# Fitting a helical minibinder to an EthD family reductase

A protein surface that mixes nonpolar side chains with charged ones poses a chemical problem. Burying the nonpolar groups is favorable, but covering a charge strips away its water, a cost that a suitable polar partner must repay. The target here, an EthD family reductase from Actinomycetota, presented such a surface to a helical minibinder of 87 residues. None of these binders was made or tested, and all structures and binding effects were predicted by computation.

Target sequence: MIKIVALLKRRPDVTLEQFCSYYEHHHAALFARSIPPDVAAAVKHYVQNHAVRLGRSTSDPPYDCVTEIGFDDLAGMQRWTNWYLGEDGKVLRDDEETFMDTGARVVIVTDERNIGVNR

Starting binder sequence: GLSLEEQIAALEKEHRKDMKDSKAMMVKKLKAGIKRARKIAKSPKGTPAMLRAALKNVRHIKKGYRNLFAAMDELLKEKIASKIAAQ

Modelled complex:
């Protein structure tokens, strides 16, 4: 599976709690109602991995969320890219600016290798 | 059936076509983004913050398509390697 993996940081004026709640509930709802059926069919995997603080430290994690958007093939990724970066995808890009530091965002395109350890 | 060289040439031909089409789509999106930025710059209601956001959007479009191009190049390499390994 081809995956876009996005490492996200919240805006400095947004708490971790505010970011997690907004991203999971408001932004995800906006995504679901904005995505056209043909692009939705191409998105085989959409997962938000919200960072968990380890130990008793009050230090921020290096990233607040790692998001995965997965496609069966390149054609699916092309369909997503053409929509998300077009005029119709602007609603999502504008919403991202309200709660995440898009300048700090890191995006990696990956080929997922599922290593089965329990058969 | 096709020889290994013919199979690789077919993959490369398809890749060139897909890359050309995707680059054309990127140019279309960039033109629309630049047009929006120009409209904000000329508008009496346009603010410096709005213009910065519009220009940031143009850079975002460019970055997103560069990621797609990198994925297309990597997929071609993997397909060729797979054809060689199947010999």
């Amino acid at each position: 599976m081809i995956k876009i993996v996005a490492l996200l940081k919240r805006r400095p004026d947004v708490t971790l709690e505010q970011f997690c709640s907004y991203y999971e509930h408001h932004h995800a709802a906006l995504f679901a109602r904005s995505i056209p059926p043909d692009v939705a069919a191409a998105v085989k995997h959409y997962v938000q991995n919200h960072a968990v603080r380890l130990g008793r430290s009050t230090s921020d994690p290096p990233y607040d969320c790692v998001t995965e958007i997965g496609f069966d093939d390149l054609a699916g990724m092309q369909r997503w890219t053409n929509w998300y970066l077009g005029e119709d995808g602007k609603v999502l890009r504008d919403d991202e600016e309200t709660f995440m530091d898009t300048g700090a965002r890191v995006v990696i395109v990956t080929d997922e290798r599922n290593i089965g350890v329990n058969r | 059936g096709l020889s290994l060289e013919e199979q690789i040439a077919a993959l490369e031909k398809e890749h060139r076509k897909d890359m050309k089409d995707s680059k054309a789509m990127m140019v279309k999106k960039l033109k629309a983004g630049i047009k929006r930025a120009r409209k904000i710059a000329k508008s009496p209601k346009g603010t410096p913050a709005m213009l910065r956001a519009a220009l940031k959007n143009v850079r975002h479009i460019k970055k997103g398509y560069r990621n797609l191009f990198a994925a297309m190049d990597e997929l071609l390499k993997e397909k060729i390697a797979s054809k060689i390994a199947a010999q």

Every substitution was in the binder. Each candidate was built from, and compared with, the best design so far, initially the starting sequence.

## 1. Tryptophan in place of His60

The candidate with tryptophan in place of His60 was compared with the start, and its predicted binding was judged far worse. On the binder's second helix, His60 had rested against target Tyr84 and Arg93 and hydrogen-bonded to target Arg105. No reliable bound arrangement emerged with tryptophan. Its larger ring, which lacks histidine's acceptor nitrogen, may have fitted this partly polar site poorly. Histidine stayed.

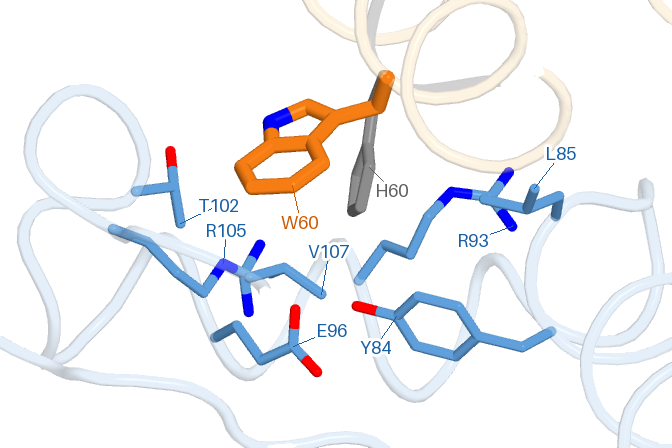
Tryptophan (orange) in place of binder His60 (gray), with target residues in blue, including Tyr84, Arg93 and Arg105. Here and below, any dashes link polar atoms that lie close in one sampled model; the discussion ignores those that don't recur across predictions.

## 2. Glycine in place of Asn67

What was modeled here was glycine in place of Asn67, and it appeared to impair binding severely. Asn67, on the binder's second helix, had lain against target Val109, whereas the candidate could not be placed with confidence. Glycine removes the side chain and loosens a helix, and either effect could have contributed. It was not kept.

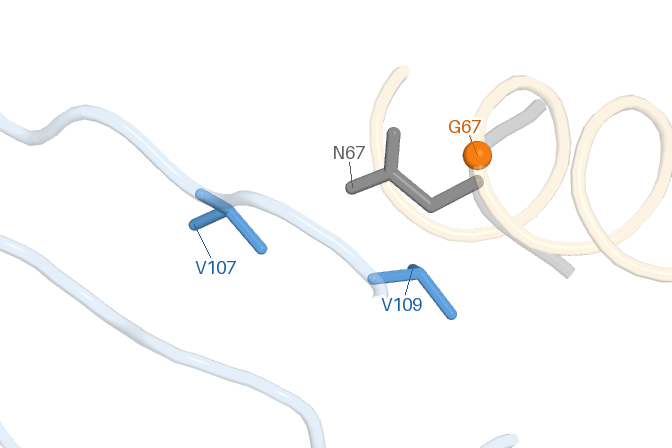
Glycine in place of binder Asn67, overlaid on the earlier design's pose beside target Val107 and Val109.

## 3. Lysines in place of Arg36 and His60

The thing to know about lysines in place of Arg36 and His60 is that they greatly weakened the predicted interaction. Arg36, on the binder's first helix, had formed a salt bridge with target Glu87 while touching the like-charged target Lys90. Binder His60 had supplied its ring contacts and hydrogen bond. Neither lysine could be located reliably, and this candidate alone could not separate their effects. Both were dropped.

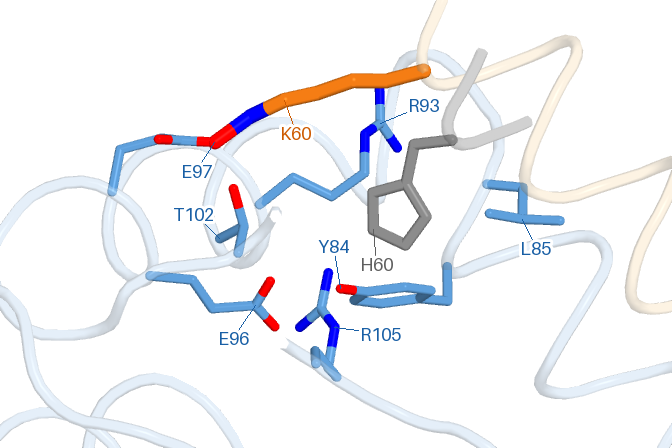
Lysine in place of binder His60, near target Tyr84, Arg93 and Arg105.

## 4. Threonine in place of Lys56

Relative to the best design so far, the candidate with threonine in place of Lys56 was expected to bind far worse. From the binder's second helix, Lys56 had made a salt bridge with target Glu97 and a hydrogen bond with target Thr102. The new complex was uncertain, but short, uncharged threonine could not reproduce that bridge, and it also favors helices less. Lysine remained.

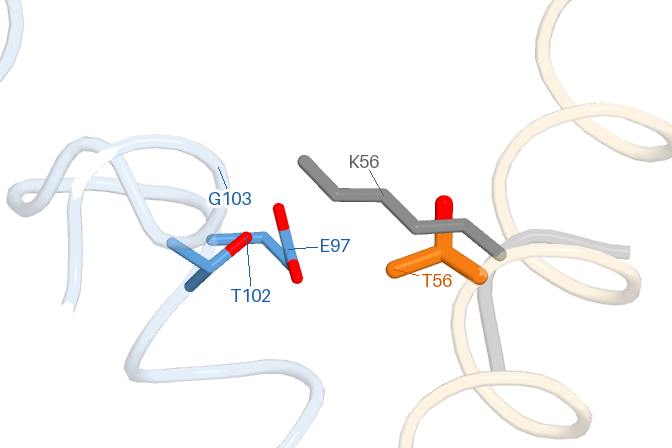
Threonine in place of binder Lys56, with target Glu97, Thr102 and Gly103.

## 5. Glutamate in place of Asp18, lysine in place of His60

With the start still the baseline, glutamate in place of Asp18 and lysine in place of His60 sharply lowered predicted affinity. Binder Asp18, on the first helix, had only grazed target Gln78, while binder His60 had sat well within the interface. That cast more suspicion on the lysine, although no trustworthy complex was available to show why. Neither substitution was retained.

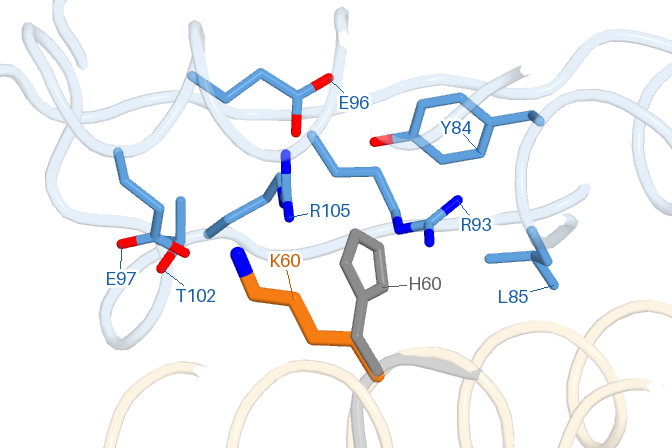
Lysine in place of binder His60, superimposed on the earlier pose near target Tyr84, Arg93 and Glu97.

## 6. Lysine in place of His60

Once lysine alone was put in place of His60, the modeled interaction was badly undermined. The binder had no well-defined position on the target, so this substitution was sufficient for a loss like those of candidates 3 and 5. A flexible cation was plausibly a poor replacement for a compact ring beside target Arg93 and Arg105. The starting design stayed ahead.

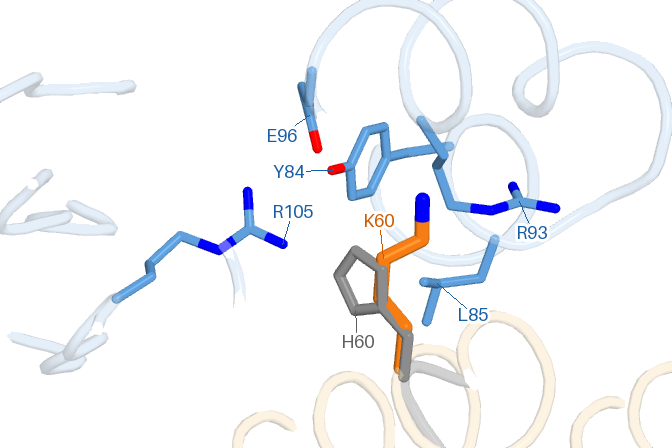
Lysine in place of binder His60, laid onto the earlier pose beside target Tyr84, Arg93 and Arg105.

## 7. Leucine in place of Arg66

The candidate with leucine in place of Arg66 was weighed against the best design so far, and its predicted binding was judged better. Neither side chain at this second-helix position touched the target consistently, so contacts did not explain the gain. Leucine may have steadied the binder's fold or relieved repulsion among its many positive charges. This candidate became the best design so far.

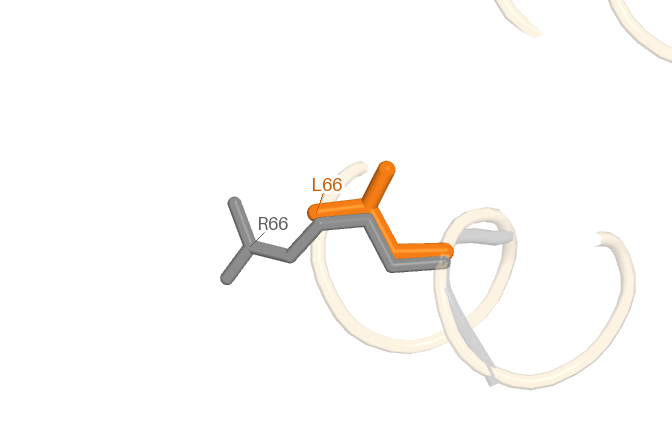
Leucine in place of binder Arg66, with no target residue near enough to draw.

## 8. Tryptophan in place of Asn67, histidine in place of Leu68

Modeled next were tryptophan in place of Asn67 and histidine in place of Leu68, which together appeared to impair binding greatly. In the best design so far, binder Asn67 only brushed target Met77, Val107 and Val109, while binder Leu68 nestled against target Met77, Gln78 and Thr81. The new contacts could not be established. Extra bulk at one position or extra polarity at the other might have been responsible, and both substitutions were discarded.

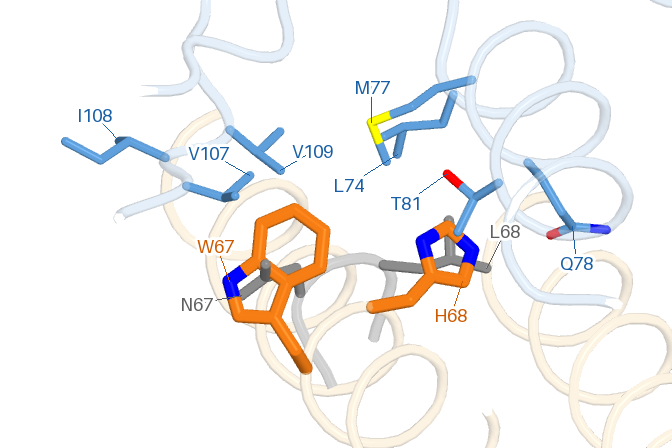
Tryptophan and histidine in place of binder Asn67 and Leu68, respectively, near target Met77, Gln78, Thr81 and Val109.

## 9. Tryptophan in place of Asn67

The point about tryptophan in place of Asn67 alone is that it greatly weakened the predicted interaction. Asparagine's light contacts gave way to an unresolved complex, even with binder Leu68 intact. Since glycine had also fared badly, this position seemed to suit a modest side chain, perhaps one that supported the helix without crowding target Val107 and Val109. Asparagine was kept.

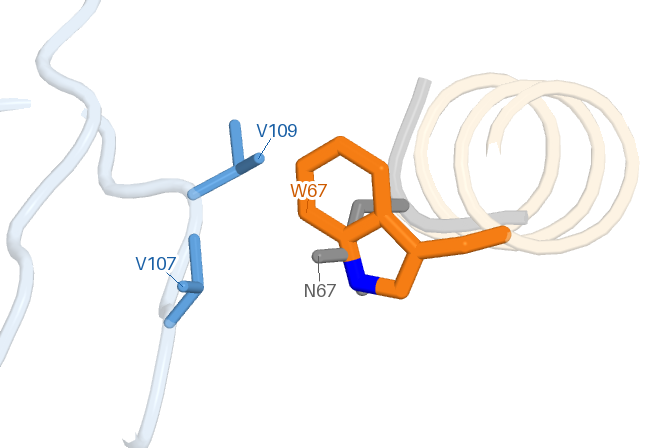
Tryptophan in place of binder Asn67, beside target Val107 and Val109.

## 10. Asparagine in place of His60

Relative to the best design so far, asparagine in place of His60 was predicted to give far worse binding. No dependable arrangement on the target was found. Asparagine can mimic some of histidine's hydrogen bonding, but it has no ring to lay against target Tyr84 and Arg93. Polarity alone was apparently insufficient, and histidine stayed.

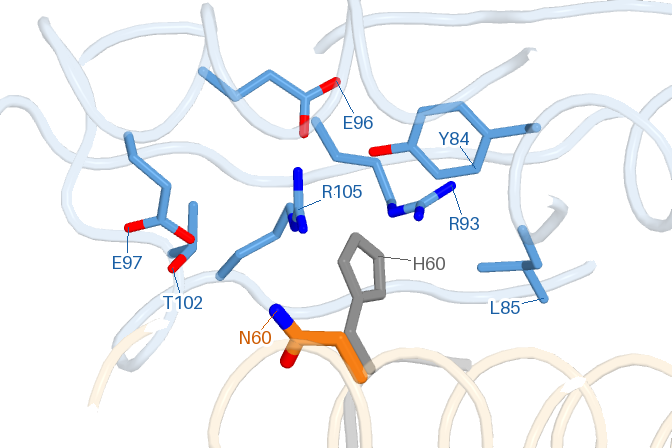
Asparagine in place of binder His60, near target Tyr84, Arg93 and Arg105.

## 11. Methionine in place of Ala32

With the best design so far as the baseline, methionine in place of Ala32 kept predicted affinity about level. Both side chains, on the binder's first helix, merely skimmed target Glu87. The longer nonpolar chain presumably found little to bury itself against at this charged edge, and it was not carried forward.

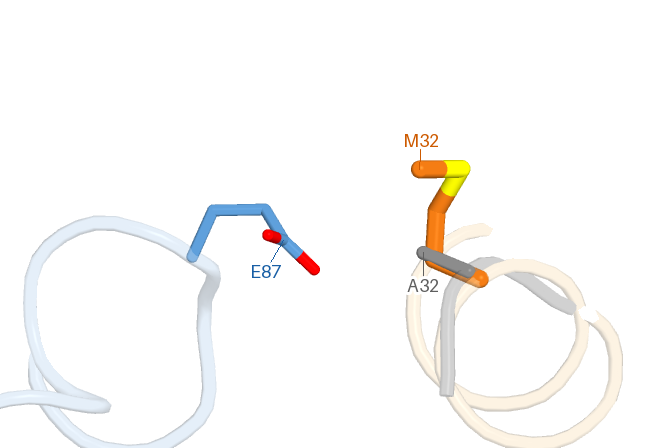
Methionine in place of binder Ala32, beside target Glu87.

## 12. Glutamate in place of His60

Once glutamate was put in place of His60, the computed interaction was severely undermined. A negative charge might have seemed suited to target Arg93 and Arg105, yet the binder's placement became unreliable. Glutamate lacked the ring that had met target Tyr84, and nearby target Glu96 may have repelled it. The candidate was set aside.

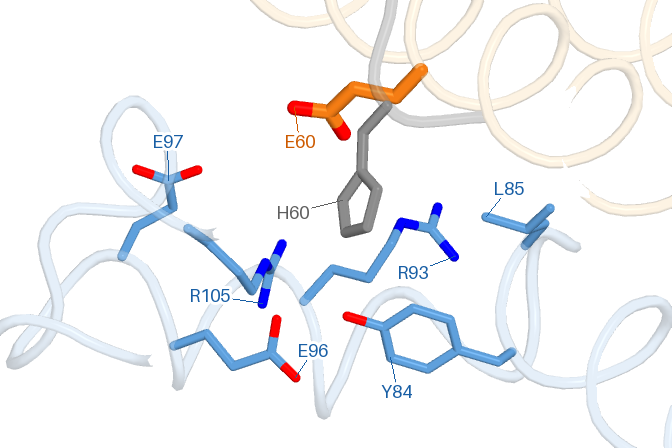
Glutamate in place of binder His60, near target Tyr84, Arg93, Glu96 and Arg105.

## 13. Tyrosine in place of His60, isoleucine in place of Leu68

The candidate with tyrosine in place of His60 and isoleucine in place of Leu68 was assessed, and its predicted binding was judged far worse. Its contacts remained undetermined. Tyrosine may have been too long for the site beside target Tyr84, or isoleucine's different branching may have disturbed packing against target Met77 and Thr81. Neither was tried alone, and neither was kept.

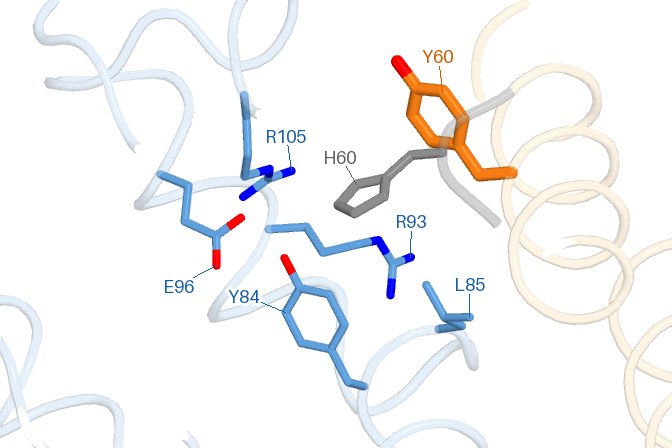
Tyrosine in place of binder His60, near target Tyr84, Arg93 and Arg105.

## 14. Leucine in place of His60

What was modeled in this case was leucine in place of His60, and it appeared to impair binding heavily. No convincing complex resulted. Leucine is roughly histidine's size, but it offers neither a flat face to target Tyr84 and Arg93 nor any side-chain hydrogen bonding. The site seemed to favor histidine's combination of shape and polarity, and the design stood unchanged.

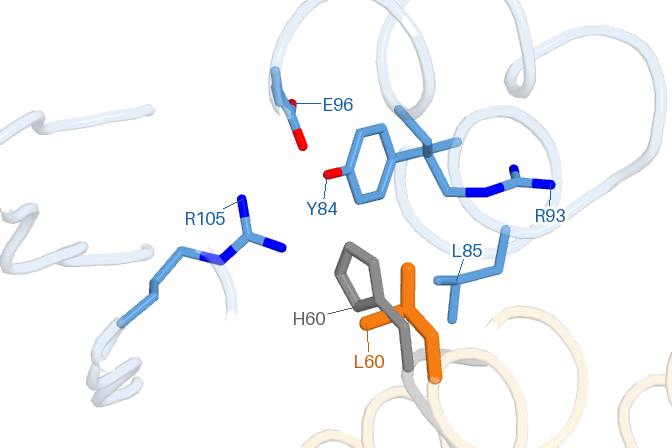
Leucine in place of binder His60, near target Tyr84, Leu85 and Arg93.

## 15. Aspartate in place of Asn57

The thing to know about aspartate in place of Asn57 is that it greatly strengthened the predicted interaction. On the binder's second helix, Asn57 had hydrogen-bonded to target Arg93, and aspartate turned that contact into a salt bridge. The two side chains are nearly identical in shape, so the gain probably came from adding a complementary charge with little disturbance to packing. Asp57 joined Leu66 in the best design so far.

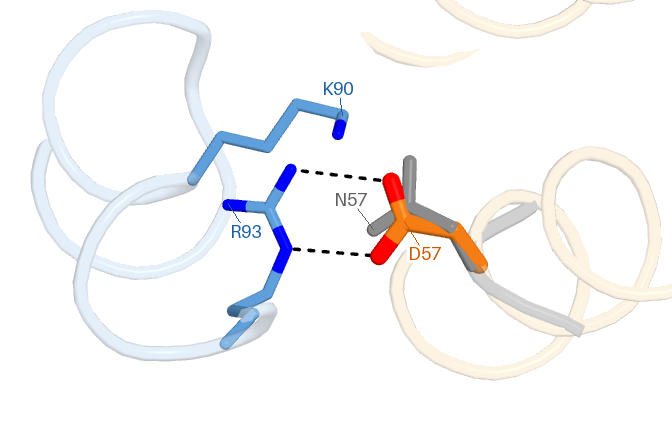
Aspartate in place of binder Asn57, with target Lys90 and Arg93.

## 16. Glutamine in place of Glu14, asparagine in place of Lys29

Relative to the best design so far, glutamine in place of Glu14 with asparagine in place of Lys29 was expected to improve binding. Both lay on the binder's first helix, where position 14 made no persistent target contact before or after. Binder Lys29 had touched target Asn82, Leu85 and Gly86, of which asparagine kept only Gly86. Elsewhere, binder Ala32 settled against target Glu87, and binder Ile61 against target Arg93. The helices may have seated more closely, although neither substitution could be credited alone. Both were kept.

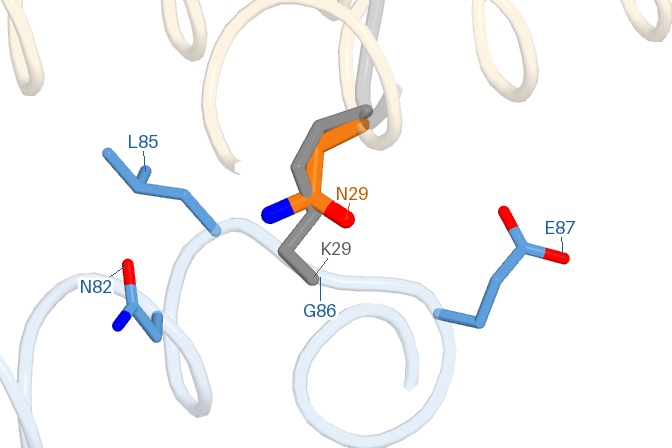
Asparagine in place of binder Lys29, with target Asn82, Leu85, Gly86 and Glu87.

## What this target wants from a binder

The best design overall was candidate 16, carrying Gln14, Asn29, Asp57 and Leu66. Its predicted binding was far better than that of the start, and its interface was modeled with confidence.

Final binder sequence: GLSLEEQIAALEKQHRKDMKDSKAMMVKNLKAGIKRARKIAKSPKGTPAMLRAALKDVRHIKKGYLNLFAAMDELLKEKIASKIAAQ

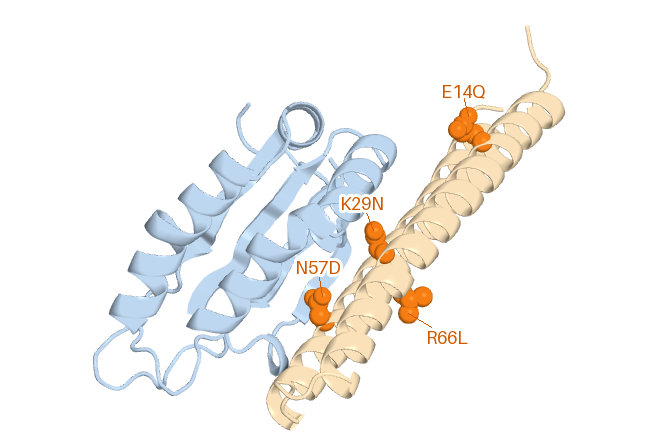
The whole final complex, with the target pale blue, the binder pale orange and side chains that differ from the start as orange spheres.

The predictions favored complementary charges, most clearly binder Asp57 opposite target Arg93 and binder Lys56 opposite target Glu97. Binder Arg36 and Glu78 also bridged to target Glu87 and Arg113, respectively, though their contributions were not isolated. At binder position 60, histidine was preferred to every replacement tried. It still lay against target Tyr84 and Arg93 in the final model, although its hydrogen bond to target Arg105 was no longer evident.

Farther along the second helix, the favored design kept nonpolar Leu68, Ala71, Met72 and Leu75 over the patch around target Leu74 and Met77. Binder Tyr65 covered target Thr81 and Leu85 and hydrogen-bonded to target Asn82. From the first helix, binder Ser22 hydrogen-bonded to target Gln78, and binder Met25 touched target Asn82. These roles rested on modeled contacts, since none of these positions was varied alone.

The predictions also favored leucine at binder position 66, away from direct contact, and the pairing of binder Gln14 with Asn29. They argued against replacing binder His60, trading binder Lys56 for threonine, or giving binder position 67 either no side chain or one as large as tryptophan's.